# Antibody substitutions against a Polynucleobacter winged helix DNA-binding domain-containing protein

Target sequence: MGNTYLRFFRLMSAINNPAFPTLDDTSRKILEVVSAEAYLSNRYLTVKQLIEMNALGSKANLHSRLLGLVESGYIKLVPQSDARYKDIIPTAKTKKYFDTLSKAIKKSLEA

Starting Fv, numbered sequentially along each chain: VH: QVQLQQSGAEVKKPGESLKISCEASGYTFTTGWIGWVRQMPGKGLEWMGIIYPGDSYKRYSPPFQGQVTITADRSITTAYLEWSSLKASDTAMYYCARINESGDNFILDPWGQGTLVTVSS VL: DIQMTQSPDSLAVSLGERATINCESSQTLFDDFNDKNYLAWYQQKPGQPPKLLISWASDRASGVPDRFSGSGSGTSFTLTISSLQAEDVAVYYCQQYFSIPPTFGQGTRLEIK

Folding the sequences together gives this model.
Amino acid sequence: MGNTYLRFFRLMSAINNPAFPTLDDTSRKILEVVSAEAYLSNRYLTVKQLIEMNALGSKANLHSRLLGLVESGYIKLVPQSDARYKDIIPTAKTKKYFDTLSKAIKKSLEA
Amino acid sequence: QVQLQQSGAEVKKPGESLKISCEASGYTFTTGWIGWVRQMPGKGLEWMGIIYPGDSYKRYSPPFQGQVTITADRSITTAYLEWSSLKASDTAMYYCARINESGDNFILDPWGQGTLVTVSS
Amino acid sequence: DIQMTQSPDSLAVSLGERATINCESSQTLFDDFNDKNYLAWYQQKPGQPPKLLISWASDRASGVPDRFSGSGSGTSFTLTISSLQAEDVAVYYCQQYFSIPPTFGQGTRLEIK
Repeated sequence: MGNTYLRFFRLMSAINNPAFPTLDDTSRKILEVVSAEAYLSNRYLTVKQLIEMNALGSKANLHSRLLGLVESGYIKLVPQSDARYKDIIPTAKTKKYFDTLSKAIKKSLEA
Repeated sequence: QVQLQQSGAEVKKPGESLKISCEASGYTFTTGWIGWVRQMPGKGLEWMGIIYPGDSYKRYSPPFQGQVTITADRSITTAYLEWSSLKASDTAMYYCARINESGDNFILDPWGQGTLVTVSS
Repeated sequence: DIQMTQSPDSLAVSLGERATINCESSQTLFDDFNDKNYLAWYQQKPGQPPKLLISWASDRASGVPDRFSGSGSGTSFTLTISSLQAEDVAVYYCQQYFSIPPTFGQGTRLEIK
């Protein structure tokens, strides 16, 4: 019988090996926030809304990390009719990322 | 070095179909938006539409909606512009261009060399 | 759609002299959220595709000579070539990317006087 958190930590450490892509903390938080709104709330955040989320980091850092996620193929930016506003839309790559994590969580609970 | 290589000039008759190509290299094709621009003889530039090759999401300028089809083939990093039935008024130079890789604007850089389409009886 | 109007339609300028091309939009291209104007300039030499010169009204693209500059804000913008060179003979287009669809000015033809 072991602590549930410590078993999860060991599993998460194994998931972070070279076979599973690792995002830096800020990029992961952005992807989590954007994807939760899209998948759970059926609503896309705009770039403007995201970079104003001071709790996630500075505006410049958030914008830089967001563009990194675009370049890596995790999100796409789709302009509204007023092209100053762009919706942040998770791609199939993002869905696979969270599906992989979800499978790992389920596996950790089977122990 | 990002490059966009378009297919060669076409001479067609009204009613014929046509598919012209834009082969991309030097960047990740699936995450870079591609736009198409028309330039009629002696006229300026008209934005036709864009495609996100990663999932084939596309958006047309209203005059071109239903008039052309924009597609992409990820396996050969190529975007296409297609007509099912050409009209004489489709005679023009057609450019593909990459949307600036920042993803934050619709600035076109670089441009393909252009494909001249001539439609005459 | 945002309409873009350039003036003049054509101009002839002597080598080494200043060329000025104006562009007017039917509505503001300025966003006070980021203090930026959503305007680009392109150069199209005879027989060539367009080439990006200026973005965000005033930001020179990589490899573009210093003699090219953009200015203006809101609805009125200017492209200036401070000392005209022979290779600058082209048609110049402004383009807004403030709203969809992006639209271009009708073009300004620049010739050597």

All structures and effects on binding here are a model's predictions, presumably reasonable guesses rather than measurements.

## Step 1: heavy Asp55Trp/Gly103Leu

The predicted effect was strongly negative, and the parent sequence was kept. Heavy Asp55 in CDR-H2 had formed a salt bridge with target Lys76, which tryptophan cannot replace. Heavy Gly103 in CDR-H3 had only grazed target Leu77 and Lys86. The variant could not be placed reliably, so its contacts were unknown.

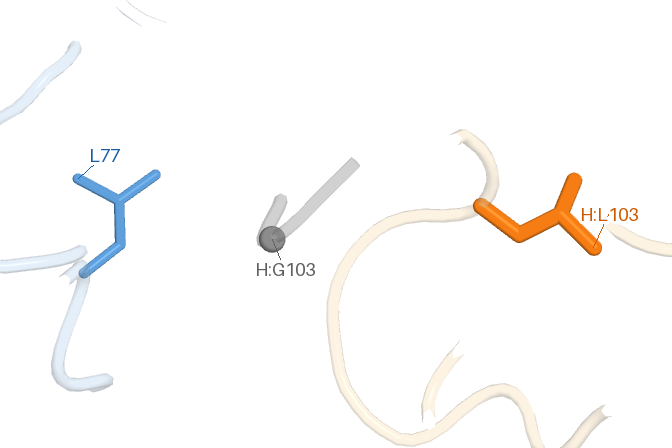
Heavy Gly103Leu near target Leu77, overlaid on the parent pose, with the old side chain gray, the new one orange and target residues blue. Dashes in these pictures mark polar contacts in a single prediction; only those that persist from model to model count as bonds in the text.

## Step 2: heavy Trp33Ala/Asp55Gln/Asn105Asp, light Phe33Gln

This variant was a far poorer predicted binder and was dropped. It removed the rings that heavy Trp33 had rested on target Val78 and light Phe33 on target Lys48, Ile51 and Glu52. It also neutralized heavy Asp55, while heavy Asn105 had been peripheral. Any of those losses might explain why no dependable complex emerged.

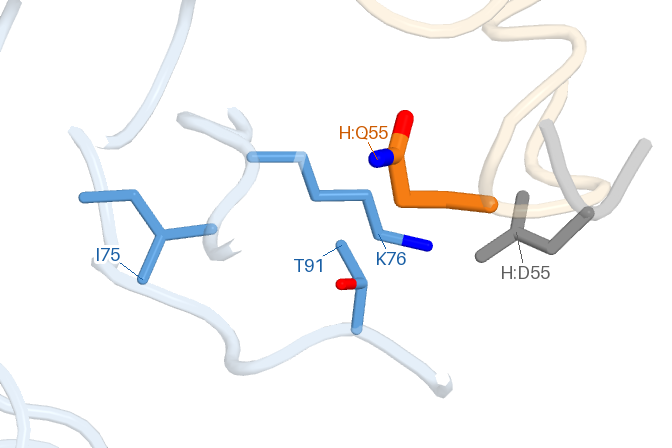
Heavy Asp55Gln near target Ile75, Lys76 and Thr91, overlaid on the parent pose.

## Step 3: heavy Thr31Ser/Tyr52Lys/Asn105Phe, light Phe33Leu

The set was far inferior by the score and left the binding mode uncertain. Heavy Tyr52 had lain against target Lys76, where a second lysine might be repelled. Light Leu33 offered less surface than phenylalanine, and heavy Thr31 and Asn105 had made only faint contact. The parent sequence stood.

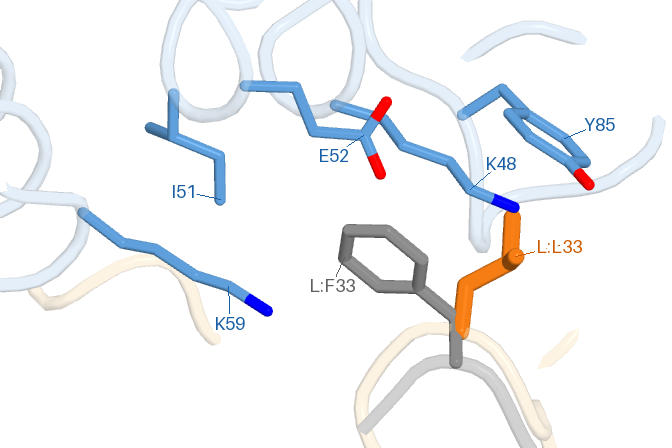
Light Phe33Leu near target Lys48, Ile51 and Glu52, overlaid on the parent pose.

## Step 4: heavy Trp33Phe/Asp55Asn

The pair was computed to be highly unfavorable and was discarded, with no trustworthy structure. Although conservative, it shrank the ring against target Val78 and removed the charge facing target Lys76. At least one of these features probably mattered.

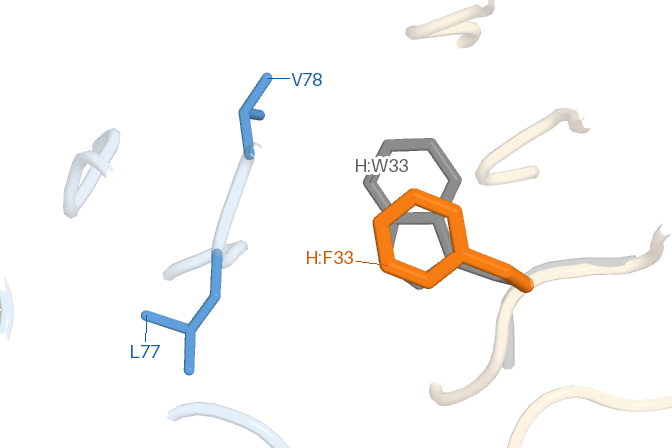
Heavy Trp33Phe near target Leu77 and Val78, overlaid on the parent pose.

## Step 5: heavy Tyr52Trp, light Phe98Tyr

This variant was a better predicted binder and became the parent sequence. Heavy Trp52 still lay against target Lys76. In CDR-L3, light Tyr98 kept the backbone hydrogen bond with target Ala83 and the packing against target Arg84, and added a hydrogen bond to that arginine. Heavy Trp33 also gained one to the backbone of target Leu77. Adding a hydroxyl while preserving the ring plausibly helped, though neither substitution was tested alone.

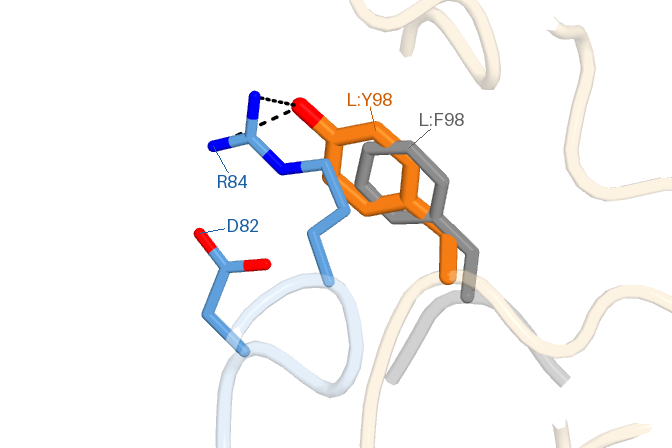
Light Phe98Tyr beside target Asp82 and Arg84.

## Step 6: heavy Gly103Ser, light Phe33Val/Tyr98Phe/Ser99Leu

The result was expected to be a much weaker binder and was rejected. Light Val33 only brushed target Lys48, giving up the broad contact of phenylalanine, and light Phe98 lost the hydrogen bond to target Arg84. These losses apparently outweighed new packing of light Leu99 against target Asp82 and a salt bridge from heavy Asp104 to target Lys86. Heavy 103 made no lasting contact in either form.

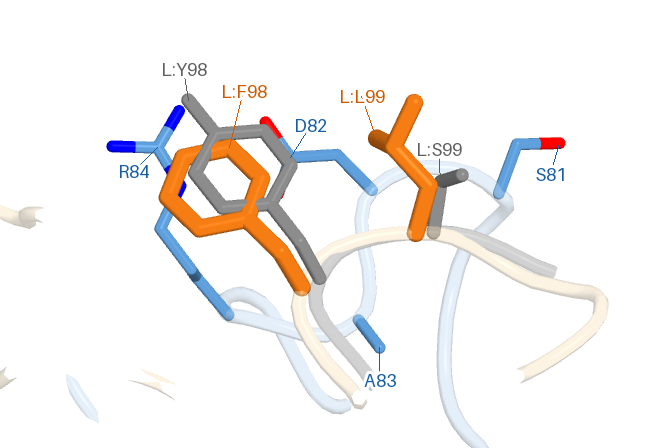
Light Tyr98Phe/Ser99Leu beside target Ser81, Asp82, Ala83 and Arg84.

## Step 7: heavy Ser102Glu/Asp104Pro/Phe106Trp, light Asp31Ile

The predicted effect was sharply negative, the placement was unresolved, and nothing was retained. Isoleucine could not replace the salt bridges from light Asp31 to target Lys48 and Arg84. Proline may have distorted CDR-H3 where the heavy Asp104 backbone had hydrogen-bonded to target Lys86. Heavy Phe106 had rested on target Pro79 and heavy Ser102 had grazed target Leu67, but their roles could not be separated.

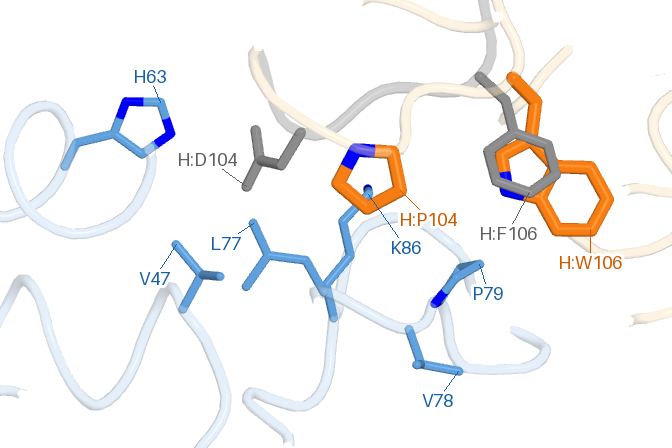
Heavy Asp104Pro/Phe106Trp near target His63, Pro79 and Lys86, overlaid on the parent pose.

## Step 8: light Asp31Leu/Tyr38Asp

The pair was far inferior by the score and was set aside without a credible complex. Both CDR-L1 residues had contacted target Arg84, Asp31 through charge and packing and Tyr38 presumably through its ring. A carboxylate at light 38 apparently could not substitute for that arrangement.

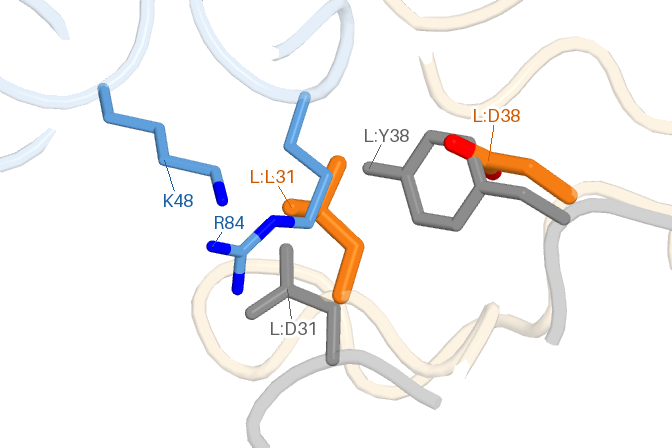
Light Asp31Leu/Tyr38Asp near target Lys48 and Arg84, overlaid on the parent pose.

## Step 9: heavy Thr31Trp/Trp33Lys/Asp104Glu, light Asp31Glu

A much poorer predicted binder resulted, with uncertain geometry, and the parent sequence stayed. Lysine replaced the heavy Trp33 ring that had engaged target Leu77 and Val78, a likely cost. Heavy Trp31 added bulk near target Val70, Glu71 and Gly73. Both glutamates preserved charge, but their extra length may have disturbed contacts with target Lys48, Arg84 or Lys86.

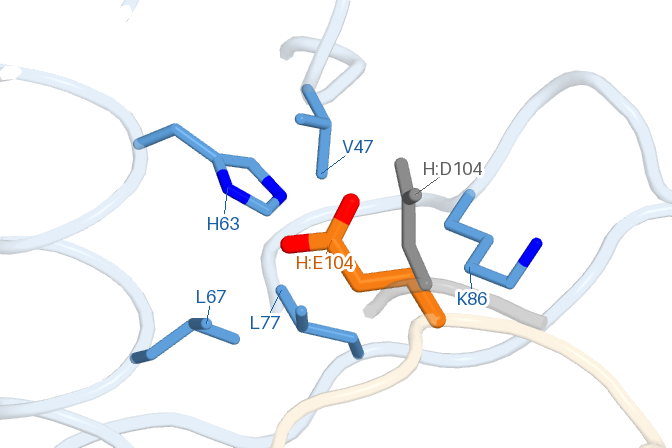
Heavy Asp104Glu near target His63, Leu77 and Lys86, overlaid on the parent pose.

## Step 10: heavy Asp55Lys/Tyr57Thr/Ser102Thr/Phe106Trp

These substitutions were computed to be very unfavorable and were not kept. Heavy Lys55 reversed the charge facing target Lys76, and heavy Thr57 removed a ring from target Val78. Either could have been responsible, and without a reliable structure the two CDR-H3 changes could not be judged.

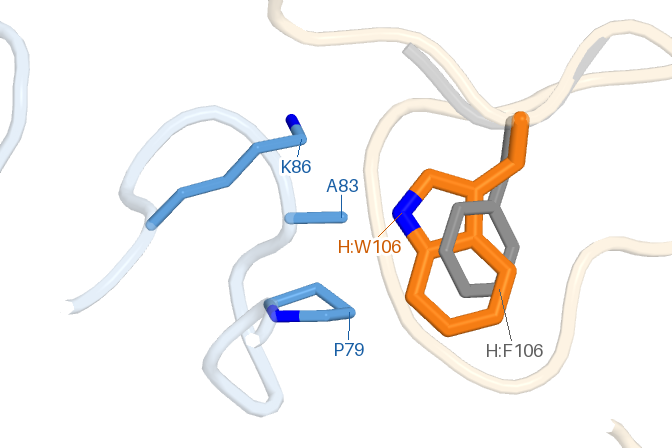
Heavy Phe106Trp near target Pro79, Ala83 and Lys86, overlaid on the parent pose.

## Step 11: heavy Phe106Trp, light Pro102Trp

The predicted effect was positive, and both were carried forward. Heavy Trp106 kept the contact with target Pro79, reached target Lys86 and hydrogen-bonded to the backbone of target Ala83. Light Trp102 met target Pro79 and Ala83, whereas proline had made no stable contact. The larger rings probably filled space around this target loop, suggesting that Trp106 alone had not caused the earlier declines.

Heavy Arg59 gained a hydrogen bond to target Ser81. Heavy Asp104 settled against target His63 and traded its backbone bond to target Lys86 for a salt bridge, while light Ile100 left target Ala83.

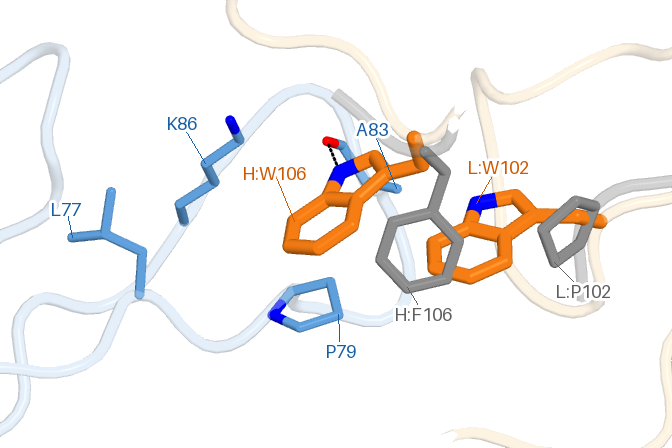
Heavy Phe106Trp and light Pro102Trp beside target Leu77, Pro79, Ala83 and Lys86.

## Step 12: heavy Glu101Phe/Asp104Tyr

This variant was expected to be a far weaker binder and was not adopted. Heavy Phe101 met target Val70, which glutamate had only skimmed. Heavy Tyr104 spread over target Val47, His63, Leu77 and Lys86, keeping a hydrogen bond to His63 but losing the salt bridge. The antibody shifted, breaking hydrogen bonds from heavy Thr28 to target Glu71 and from heavy Trp33 to target Leu77. New packing elsewhere apparently did not compensate.

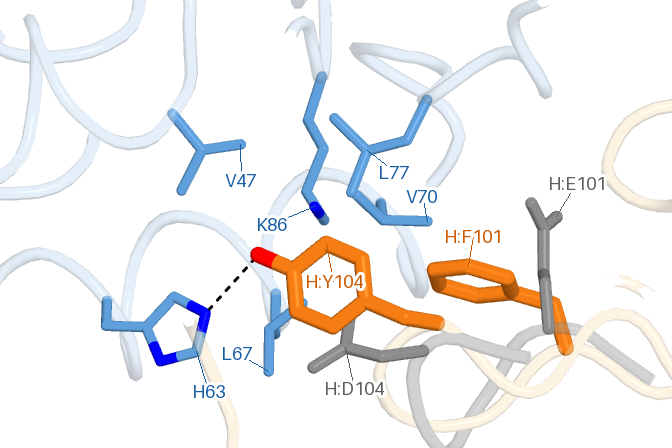
Heavy Glu101Phe/Asp104Tyr near target His63, Val70, Leu77 and Lys86, with the parent overlaid on the new pose.

## Step 13: heavy Glu101Phe/Asp104Tyr, light Phe33Tyr/Tyr97Thr

The combination was superior by the score and became the parent sequence. Heavy Phe101 now lay against target Leu67, Leu77 and Lys86. Heavy Tyr104 covered target Val47, His63, Leu67 and Leu77, with hydrogen bonds to the His63 backbone and, through its own backbone, to Lys86. Rings seemed to suit this largely nonpolar patch, despite the lost salt bridge.

Light Tyr33 kept its packing and added a hydrogen bond to target Glu52, while light 97 remained marginal to target Ala83. Light Tyr38 gained a hydrogen bond to target Lys86, and heavy Trp106 packed against target Ala83. Only the light substitutions distinguished this from step 12, so one or both made the difference, perhaps by steadying the orientation.

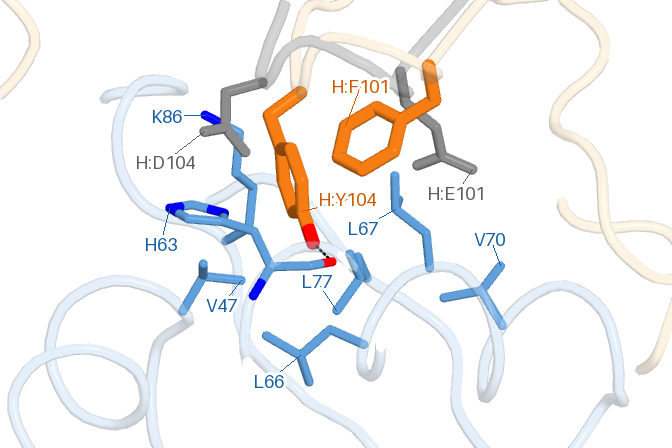
Heavy Glu101Phe/Asp104Tyr beside target Val47, His63, Leu67, Leu77 and Lys86.

## Step 14: heavy Trp52Tyr, light Tyr38Ala

This was a poorer predicted binder, so the parent sequence remained. Heavy Tyr52 still contacted target Lys76, but light Ala38 lost both the packing against target Arg84 and the hydrogen bond to target Lys86, the likelier cost. Light Asp31 also lost its salt bridge to target Lys48, although light Asp32 gained one to target Arg84.

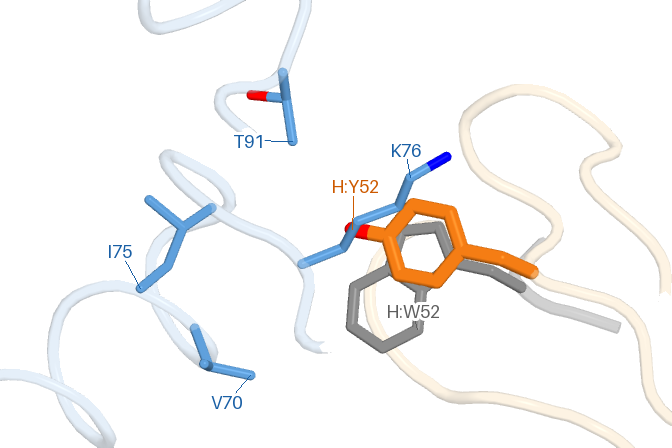
Heavy Trp52Tyr beside target Val70, Ile75, Lys76 and Thr91.

## Step 15: heavy Trp52Tyr, light Tyr98Asp

The pair was computed to be strongly unfavorable and was rejected. Heavy Tyr52 again stayed against target Lys76. Light Asp98 kept the backbone bond with target Ala83 and formed a salt bridge with target Arg84, but sat close to target Asp82, which probably repelled it. Hydrogen bonds from heavy Trp33 to target Leu77 and heavy Arg59 to target Ser81 also disappeared.

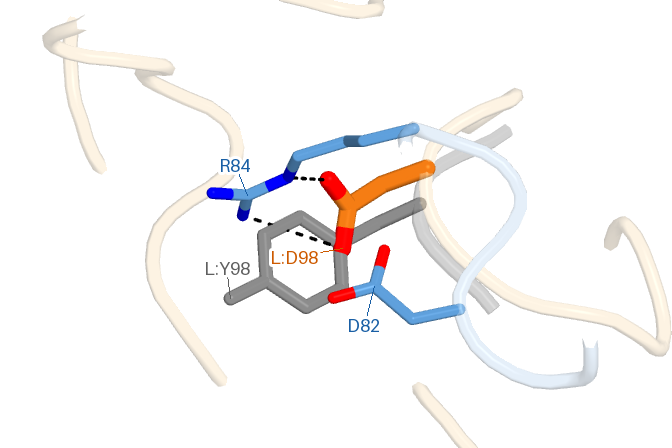
Light Tyr98Asp beside target Asp82 and Arg84.

## Resulting design and target preferences

The step 13 design was best overall, a far better predicted binder than the start, with a confidently modelled interface. It carried heavy Tyr52Trp/Glu101Phe/Asp104Tyr/Phe106Trp and light Phe33Tyr/Tyr97Thr/Phe98Tyr/Pro102Trp.

Its sequence: VH: QVQLQQSGAEVKKPGESLKISCEASGYTFTTGWIGWVRQMPGKGLEWMGIIWPGDSYKRYSPPFQGQVTITADRSITTAYLEWSSLKASDTAMYYCARINFSGYNWILDPWGQGTLVTVSS VL: DIQMTQSPDSLAVSLGERATINCESSQTLFDDYNDKNYLAWYQQKPGQPPKLLISWASDRASGVPDRFSGSGSGTSFTLTISSLQAEDVAVYYCQQTYSIPWTFGQGTRLEIK

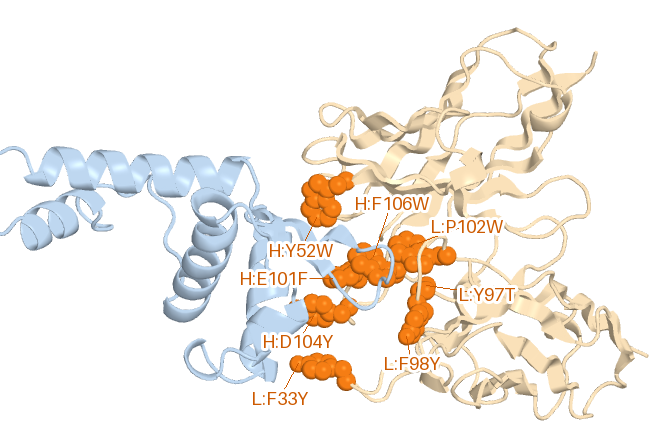
The final complex, with the target pale blue, the binder pale orange and side chains differing from the start as orange spheres.

The predictions favored aromatic coverage of the target's strand and loop: heavy Trp52, Tyr57 and Trp33 along target Lys76 to Pro79, and heavy Trp106 and light Trp102 around target Pro79 and Ala83. Heavy Phe101 and Tyr104 suited the patch around target Leu67 and Leu77, but only alongside light Phe33Tyr/Tyr97Thr. Tyrosines at light 33, 38 and 98 combined packing with hydrogen bonds to target Glu52, Lys86 and Arg84, respectively.

The predictions also favored keeping heavy Asp55 opposite target Lys76 and light Asp31 near target Lys48 and Arg84. Although every substitution was tested in combination, the results argued against replacing those aspartates, shrinking the interface rings, or placing positive charge beside target Lys76 or negative charge beside target Asp82.